# Mutating a minibinder against Acb1

The surface covered by the binder ran from the target's N-terminal helix, with its exposed hydrophobic side chains, onto neighboring loops that mixed nonpolar and charged residues. The target was the anti-CBASS protein Acb1 from an unclassified Straboviridae phage, possibly a single domain of it, and the binder was a helical protein of 63 residues.

Target sequence: MKTFAQLVESMKGAYVGVRFDDESLKQLQNLQKMYKIPNPTPTKDMHSTVIYSRVPVDFPICDEVNQVVDRQVQFHVFNTRDGARALVLKIKSDYLTKRHELGTELGATYDFPDYIPHITLSYDVGDKQFSTKPFKLEKDLIIKSEYAEELNLNWKQSKD

Starting binder: QPSYEDLKRQARALFPYLQRKVRRELADVFGKEDPNEPVDFDDFFRAYRDWWQSQPPLSGPGQ

Folding the sequences together gives this model.
């Protein structure tokens, strides 16, 4: 007999992210080089999260998007539970905010109190410090597409 | 951290999803002999809330 937890955990969580066009990726890579960012995120892995849900969500993916991100951005460091310091570029986009809100209305969970759209430039910058003063990008960042992945929240449960 | 209202909204979306995908298993969890007998949403919501409180935080690339 399955418990409620076993039933829900047999379902996959839901991930939705966006990808940026090639010129945006080049600009982001140039930022990583300019600021000598340790352990820089490879451009092929650069993205911004829309949905990171513990439960499944029937979210309608938009394969082709052409949305410009506000050029005013800022660095920010997230301290992870594992003790790493992840450096992100905080971005502003009405598109991302509205898509995240749609996910919420469709039942998505989110582990943090606020949705802060961002692009991770490094998952661990060690002790290096970065100015958080806002600055303006030289070129537009353009959201190209959305993509979905399943989250397997139960893959370690079978060992116990 | 999710508010009571957040949890209820999430449960309201998840409940019909599970009824479509795993009706028999959902019925069994709540002790229904007939899988077509409706599960009480209030019982489901209480179980969902209890499940959520027992979950570890997600770790993910988007954070």
């Amino acid at each position: 007999m399955k418990t409620f937890a076993q039933l829900v955990e047999s379902m996959k969580g839901a991930y939705v992210g966006v990808r940026f066009d090639d010129e945006s990726l080049k600009q982001l890579q140039n930022l990583q080089k300019m600021y000598k960012i340790p352990n820089p995120t490879p451009t092929k892995d650069m993205h911004s999260t829309v949905i990171y849900s513990r439960v499944p969500v029937d979210f309608p993916i938009c394969d082709e998007v052409n949305q410009v991100v506000d050029r005013q951005v800022q660095f920010h460091v997230f301290n992870t539970r594992d003790g790493a310091r992840a450096l992100v570029l905080k971005i502003k986009s009405d598109y991302l905010t509205k898509r995240h809100e749609l996910g919420t209305e469709l039942g998505a969970t989110y582990d943090f109190p606020d949705y802060i759209p961002h692009i991770t430039l490094s998952y661990d910058v060690g002790d290096k410090q970065f100015s958080t003063k806002p600055f303006k990008l030289e070129k537009d960042l353009i959201i190209k597409s959305e993509y979905a992945e399943e989250l397997n929240l139960n893959w370690k449960q079978s060992k116990d | 951290q999710p508010s009571y209202e957040d949890l209820k909204r999430q449960a309201r979306a998840l409940f019909p999803y599970l009824q479509r995908k795993v009706r028999r298993e959902l019925a069994d969890v709540f002790g229904k002999e007939d899988p077509n007998e409706p599960v009480d949403f209030d019982d489901f919501f209480r179980a969902y809330r209890d499940w959520w409180q027992s979950q570890p935080p997600l770790s993910g690339p988007g954070q």

All structures were computed, and calculation rather than experiment decided whether a mutation strengthened binding, weakened it or left it alone.

At the outset, the binder's first helix lay against target Met11, Val55, Pro56 and Thr104, while its second and third helices gathered around target Phe4. Each trial mutated the current lead, the best design up to that point, and was compared with it.

## Trial 1: W51F

W51F left predicted affinity about the same, and the starting design remained the current lead. In the binder's third helix, Trp51 had touched target Phe4, Ala5, Val8, Glu9 and Val55, with a hydrogen bond to Glu9. Phenylalanine lost that bond and Val55, kept the other partners and reached target Trp155, as did binder Trp52. The new aromatic contacts may have offset the losses.

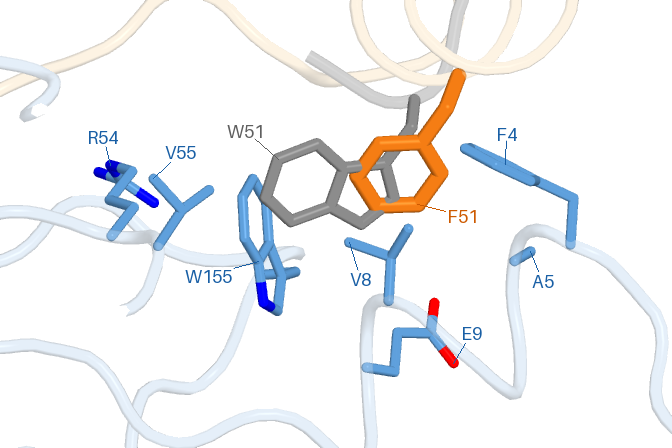
W51F near target Phe4, Val8, Glu9 and Trp155, with the old side chain gray, the new one orange and target residues blue. Throughout, dashed lines are the polar contacts of just the one model drawn; the description keeps to bonds found in a majority of the models.

## Trial 2: F30E + G60D

F30E + G60D was expected to hurt badly and was dropped. The variant could not be placed reliably on the target. Binder Phe30, in the second helix, had rested against target Phe4, whereas Gly60, in the tail, had no lasting contact. A carboxylate beside an aromatic ring was a plausible cause, although the mutations were not tested separately.

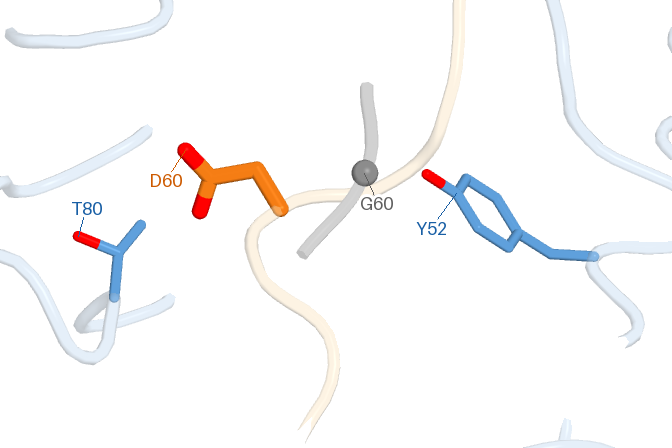
G60D near target Tyr52 and Thr80, with the variant overlaid on the earlier design's pose.

## Trial 3: R9I + L58E

Predicted affinity fell with R9I + L58E, so neither was kept. Binder Arg9, in the first helix, had hydrogen-bonded to the backbone of target Thr104. The isoleucine side chain, unable to make such a bond, touched target Glu105 instead. In the tail, Leu58 had met target Arg54 and Asp111, while Glu58 touched Phe112 and brought its negative charge close to Asp111. The lost bond, the repulsion or both could have been responsible.

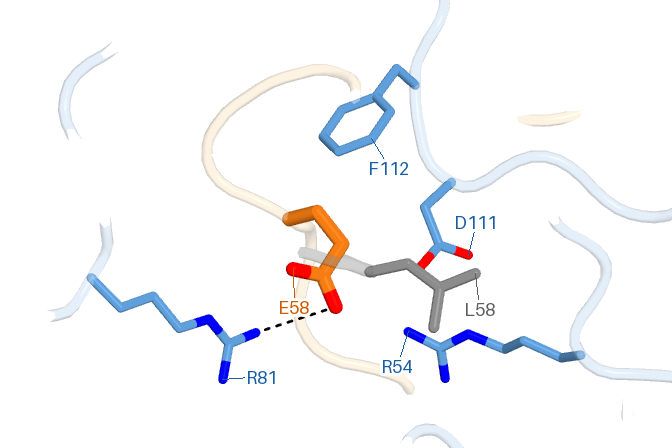
L58E near target Arg54, Asp111 and Phe112, with the old binder overlaid on the new pose.

## Trial 4: Q10L + Y17K

Q10L + Y17K gave much lower predicted affinity and was set aside. No dependable model of the complex emerged. In the binder's first helix, Gln10 had touched target Thr109, and Tyr17 had spanned target Met11, Pro56 and Asp58. Lysine might have paired with Asp58, but it lacked a broad ring to cover the nonpolar neighbors. That loss could not be separated from the effect of Q10L.

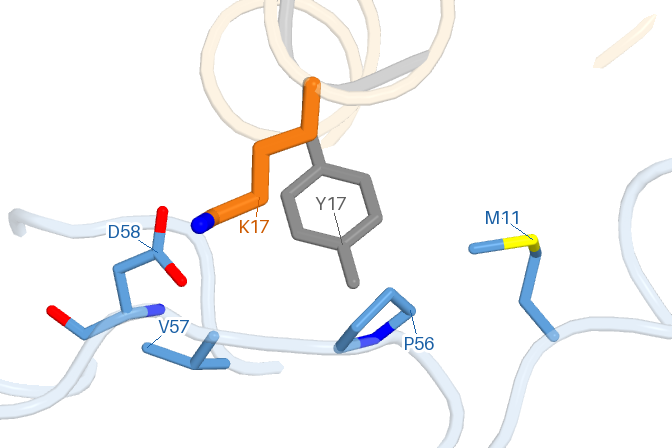
Y17K near target Met11, Pro56 and Asp58, with the variant overlaid on the earlier design's pose.

## Trial 5: L58K

With L58K, predicted affinity hardly moved, and the current lead stood. Binder Lys58 stayed against target Asp111 but gave up leucine's contact with Arg54. No salt bridge appeared despite the opposite charges, perhaps because the tail was too mobile to hold one.

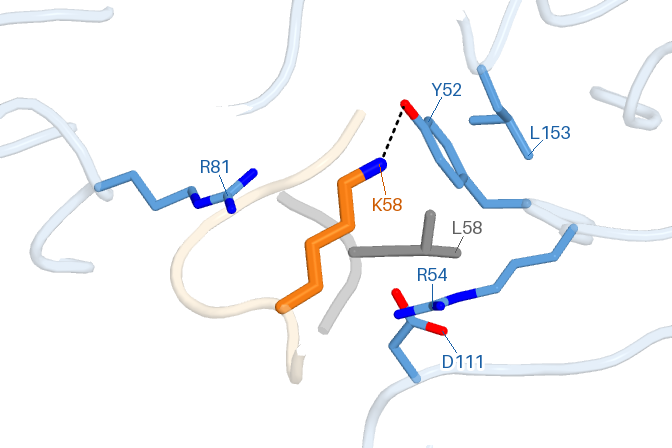
L58K near target Arg54 and Asp111, with the old binder overlaid on the new pose.

## Trial 6: V29L + L58S

V29L + L58S was expected to hurt severely and was discarded. The binder's placement became too uncertain to read new contacts. Val29, in its second helix, had nestled against target Lys2, Thr3, Phe4 and Leu7, where leucine's different shape may have fitted poorly. Serine also offered less surface than Leu58 toward target Arg54 and Asp111, so either mutation could have contributed.

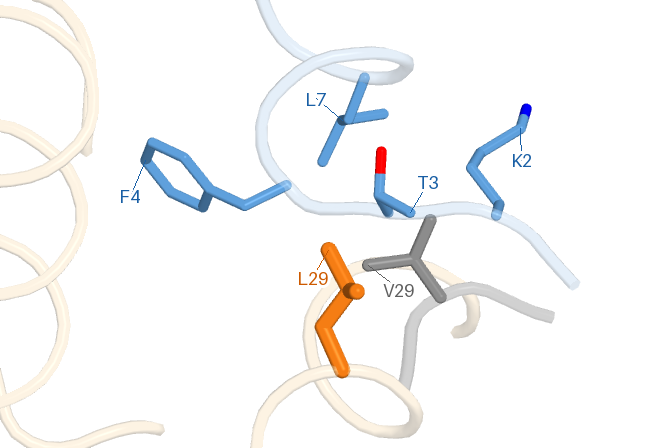
V29L near target Lys2, Thr3, Phe4 and Leu7.

## Trial 7: L18M

L18M raised predicted affinity, and this variant became the current lead. Leu18, in the binder's first helix, had touched only target Met11, whereas methionine also reached Leu7 and Val8. Its longer, flexible chain probably followed the hydrophobic face of the target helix more closely. The gain came even though binder Glu25 lost its salt bridge to target Lys2 and binder Val29 parted from Lys2 and Leu7.

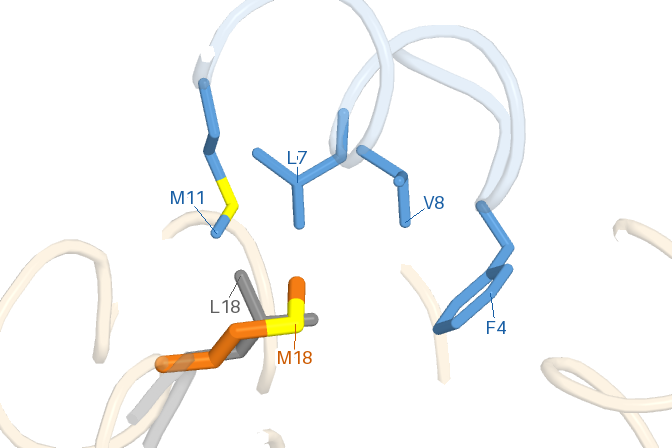
L18M near target Phe4, Leu7, Val8 and Met11.

## Trial 8: V29Y

Predicted affinity was lower with V29Y, which was not retained. Binder Tyr29 touched target Thr3 and Phe4, just as valine had. Elsewhere, binder Lys21 picked up target Met11, but binder Val22 and Leu26 lost target Leu7, and Tyr17 lost target Asp58. The bulky ring may have nudged the second helix away without finding new partners.

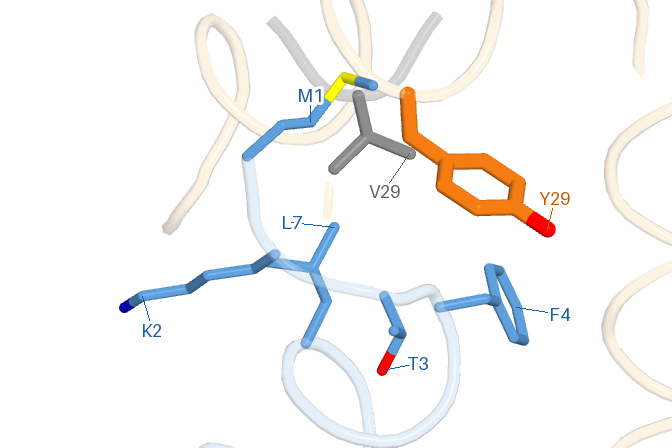
V29Y near target Thr3, Phe4 and Leu7.

## Trial 9: Q10R + F30A

Q10R + F30A sharply lowered predicted affinity and was abandoned. The modelling gave no trustworthy arrangement of the two proteins. Arginine put a long, charged chain where binder Gln10 had met target Thr109, and alanine removed the Phe30 ring from beside target Phe4. The result echoed trial 2, but Gln10 had also been replaced in the unfavorable trial 4, so both positions remained suspects.

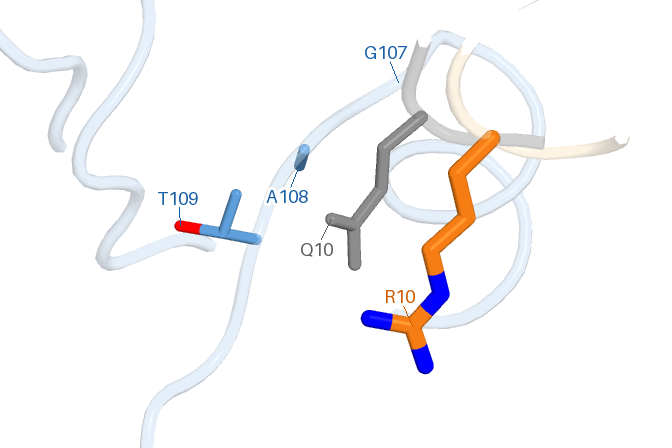
Q10R near target Gly107, Ala108 and Thr109.

## Trial 10: A47L + P57R

A47L + P57R was expected to make little difference and was not carried forward. In the binder's third helix, Leu47 touched target Phe4 as alanine had, while binder Phe30 lost that contact, suggesting that one side chain had displaced the other. In the tail, Pro57 had only grazed target Arg54 and Asp111, and arginine likewise just brushed Arg54 and Arg81.

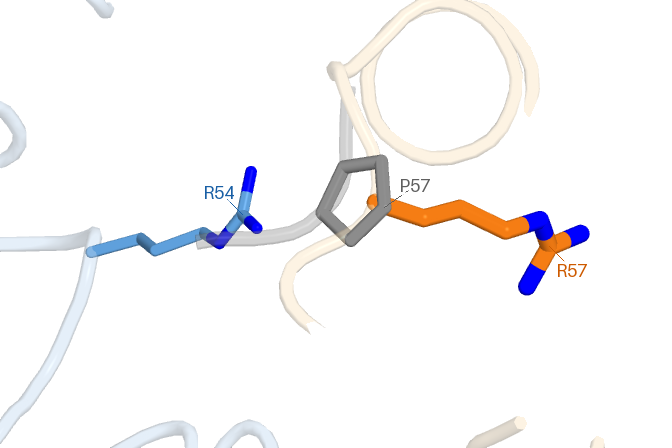
P57R near target Arg54.

## Trial 11: F15L + W51F

F15L + W51F was expected to help, and both joined L18M in the current lead. Binder position 15, in the first helix, had no lasting target contact with either side chain. Phe51 kept target Phe4, Ala5 and Val8, lost Val55 and gained Glu9 and Trp155. Binder Trp52 also reached Trp155 and Gln10 gained target Gly107, while Tyr17 lost target Met11 and binder Pro56 lost a backbone hydrogen bond to target Arg54.

Unlike in trial 1, Trp51 had no hydrogen bond to Glu9 to give up, which may have made the swap more favorable. An indirect effect of F15L was also possible, so neither mutation could take sole credit.

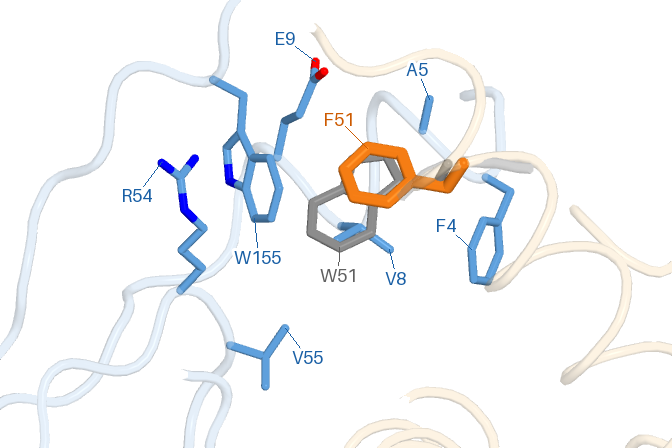
W51F near target Phe4, Ala5, Val8, Glu9 and Trp155.

## Trial 12: V22H + W52Y

Predicted affinity declined with V22H + W52Y, leaving the current lead in place. In the loop after the binder's first helix, His22 kept valine's contact with target Leu7 and added Met11, but binder Leu26 lost Leu7. In the third helix, Tyr52 held target Thr109 and Trp155 but lost tryptophan's contact with Arg54. A polar ring on the hydrophobic patch, or a smaller ring beside Arg54, could have explained the decline.

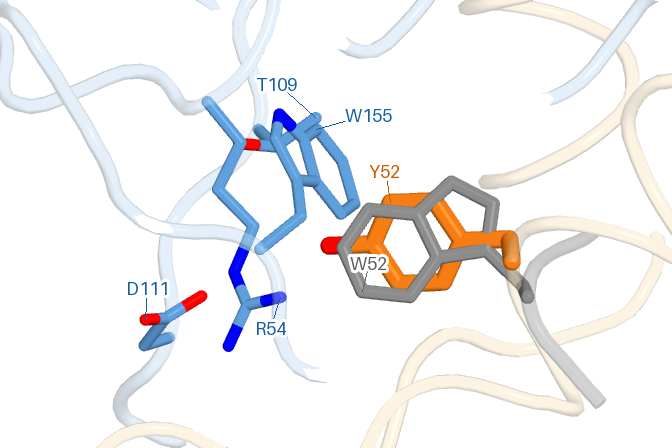
W52Y near target Arg54, Thr109 and Trp155.

## Trial 13: L14E + V29A

For L14E + V29A, predicted affinity was far lower, and the pair was rejected. Leu14, in the binder's first helix, had covered target Val55 and Pro56, but glutamate kept only Val55. Ala29 still touched target Phe4. Binder Phe51 lost target Phe4 and Trp155, and gains elsewhere, including Tyr17 against target Met11, did not compensate. A charge on a nonpolar patch was a likely cost, though the smaller residue at 29 may have added to it.

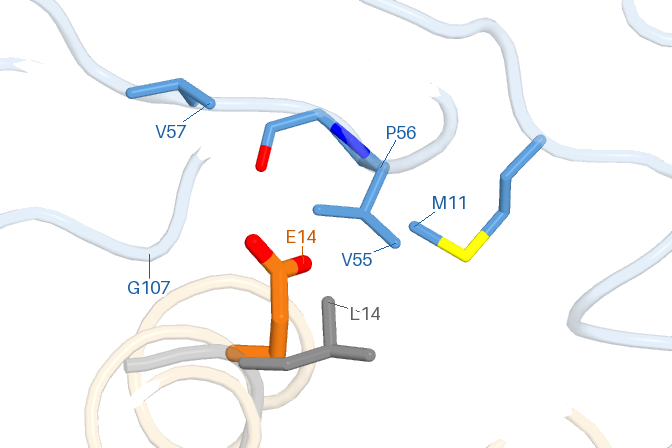
L14E near target Val55 and Pro56.

## Trial 14: E25P + F51K

E25P + F51K was expected to hurt greatly and went no further. Binder Glu25 had regained its salt bridge with target Lys2 in the current lead. Proline removed it, kept the contact with target Leu7 and may have strained the second helix. Binder Lys51 formed a salt bridge with target Glu9 and still touched Ala5, Val8 and Trp155, but lost Phe4. The new ion pair apparently could not repay the combined losses.

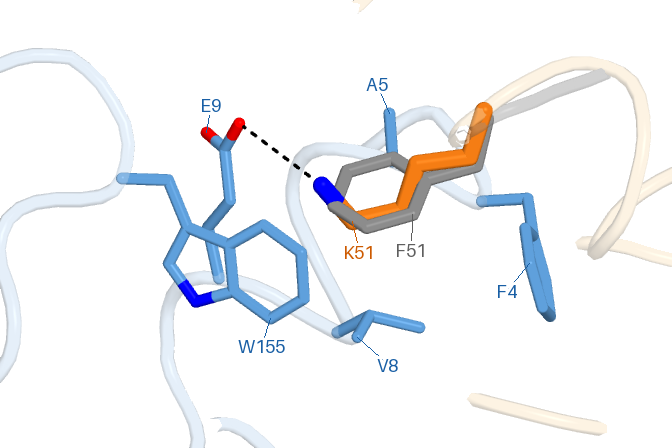
F51K near target Phe4, Val8, Glu9 and Trp155.

## Trial 15: L14K + F51Q

A large drop in predicted affinity followed L14K + F51Q, and neither was adopted. The complex could not be modelled with confidence. Lysine put a charge where binder Leu14 had covered target Val55 and Pro56, and glutamine removed the Phe51 ring from among target Phe4, Val8 and Trp155. Both made nonpolar contact sites polar, and their shares of the loss were unknown.

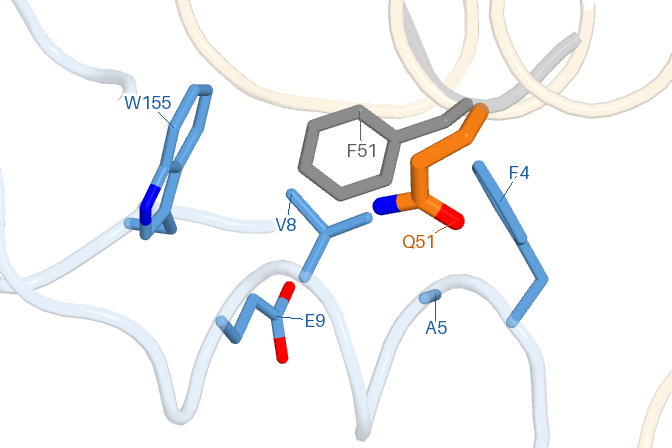
F51Q near target Phe4, Val8 and Trp155, with the variant overlaid on the earlier design's pose.

## Trial 16: E25M

E25M lowered predicted affinity, so glutamate stayed. Binder Met25 touched target Lys2 and Leu7 but could not form the salt bridge. Elsewhere, binder Tyr17 and Val29 gained target Met11 and Thr3, while binder Arg9 and Gln10 lost target Glu105 and Gly107. An acid seemed to suit this edge of the patch better, although trial 7 had improved without the bridge.

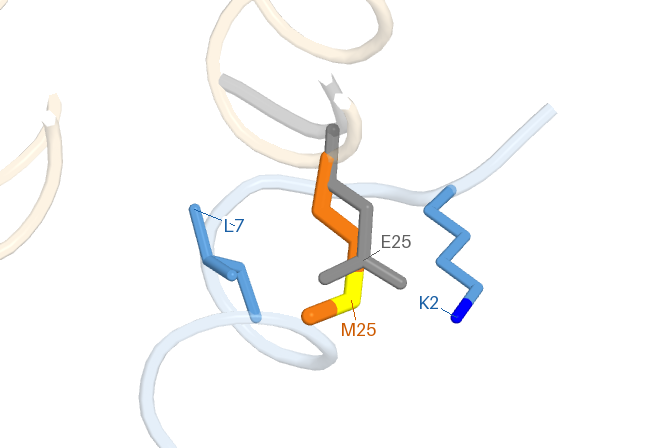
E25M near target Lys2 and Leu7.

## The resulting design

The best design overall came from trial 11 and carried F15L + L18M + W51F. Its predicted affinity was far higher than that of the starting binder, and its interface was modelled with confidence.

Final binder: QPSYEDLKRQARALLPYMQRKVRRELADVFGKEDPNEPVDFDDFFRAYRDFWQSQPPLSGPGQ

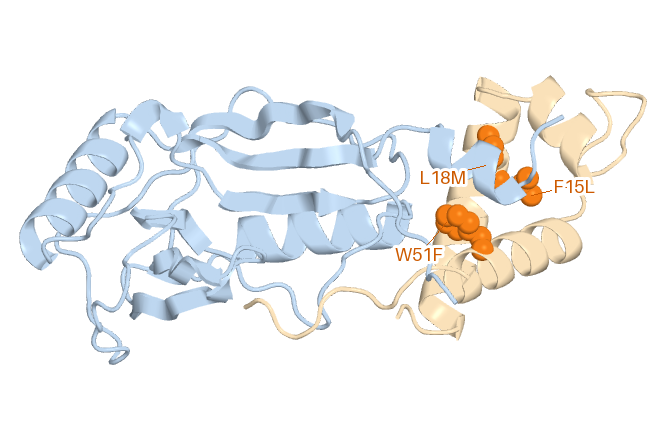
The whole final complex, with the target pale blue, the binder pale orange and the side chains that differ from the start as orange spheres.

## What this target wants from a binder

The predictions favored nonpolar coverage of the target's N-terminal helix. Binder Val29, Phe30, Phe44, Ala47, Tyr48 and Phe51 surrounded target Phe4, while binder Met18, Val22 and Leu26 covered target Leu7. Flexible methionine was preferred to leucine at 18, and compact valine to tyrosine at 29. Position 51 appeared to need an aromatic ring, with Phe51 and Trp52 both reaching target Trp155. Binder Leu14 and Tyr17 supplied a hydrophobic chain and a ring over target Pro56.

Around this core, the favored design kept polar links from binder Glu25 to target Lys2, from Arg9 to the target Thr104 backbone, and from Arg20 to target Asp58, although Arg20 was never varied. The tail mutations offered no predicted gain.

The predictions argued against charged or polar replacements at binder positions 14, 17 and 51, removal of the ring at 30, and an acid at 58 beside target Asp111. Those warnings came from paired mutations, so they were less certain than the single-mutation results at 18, 25 and 29.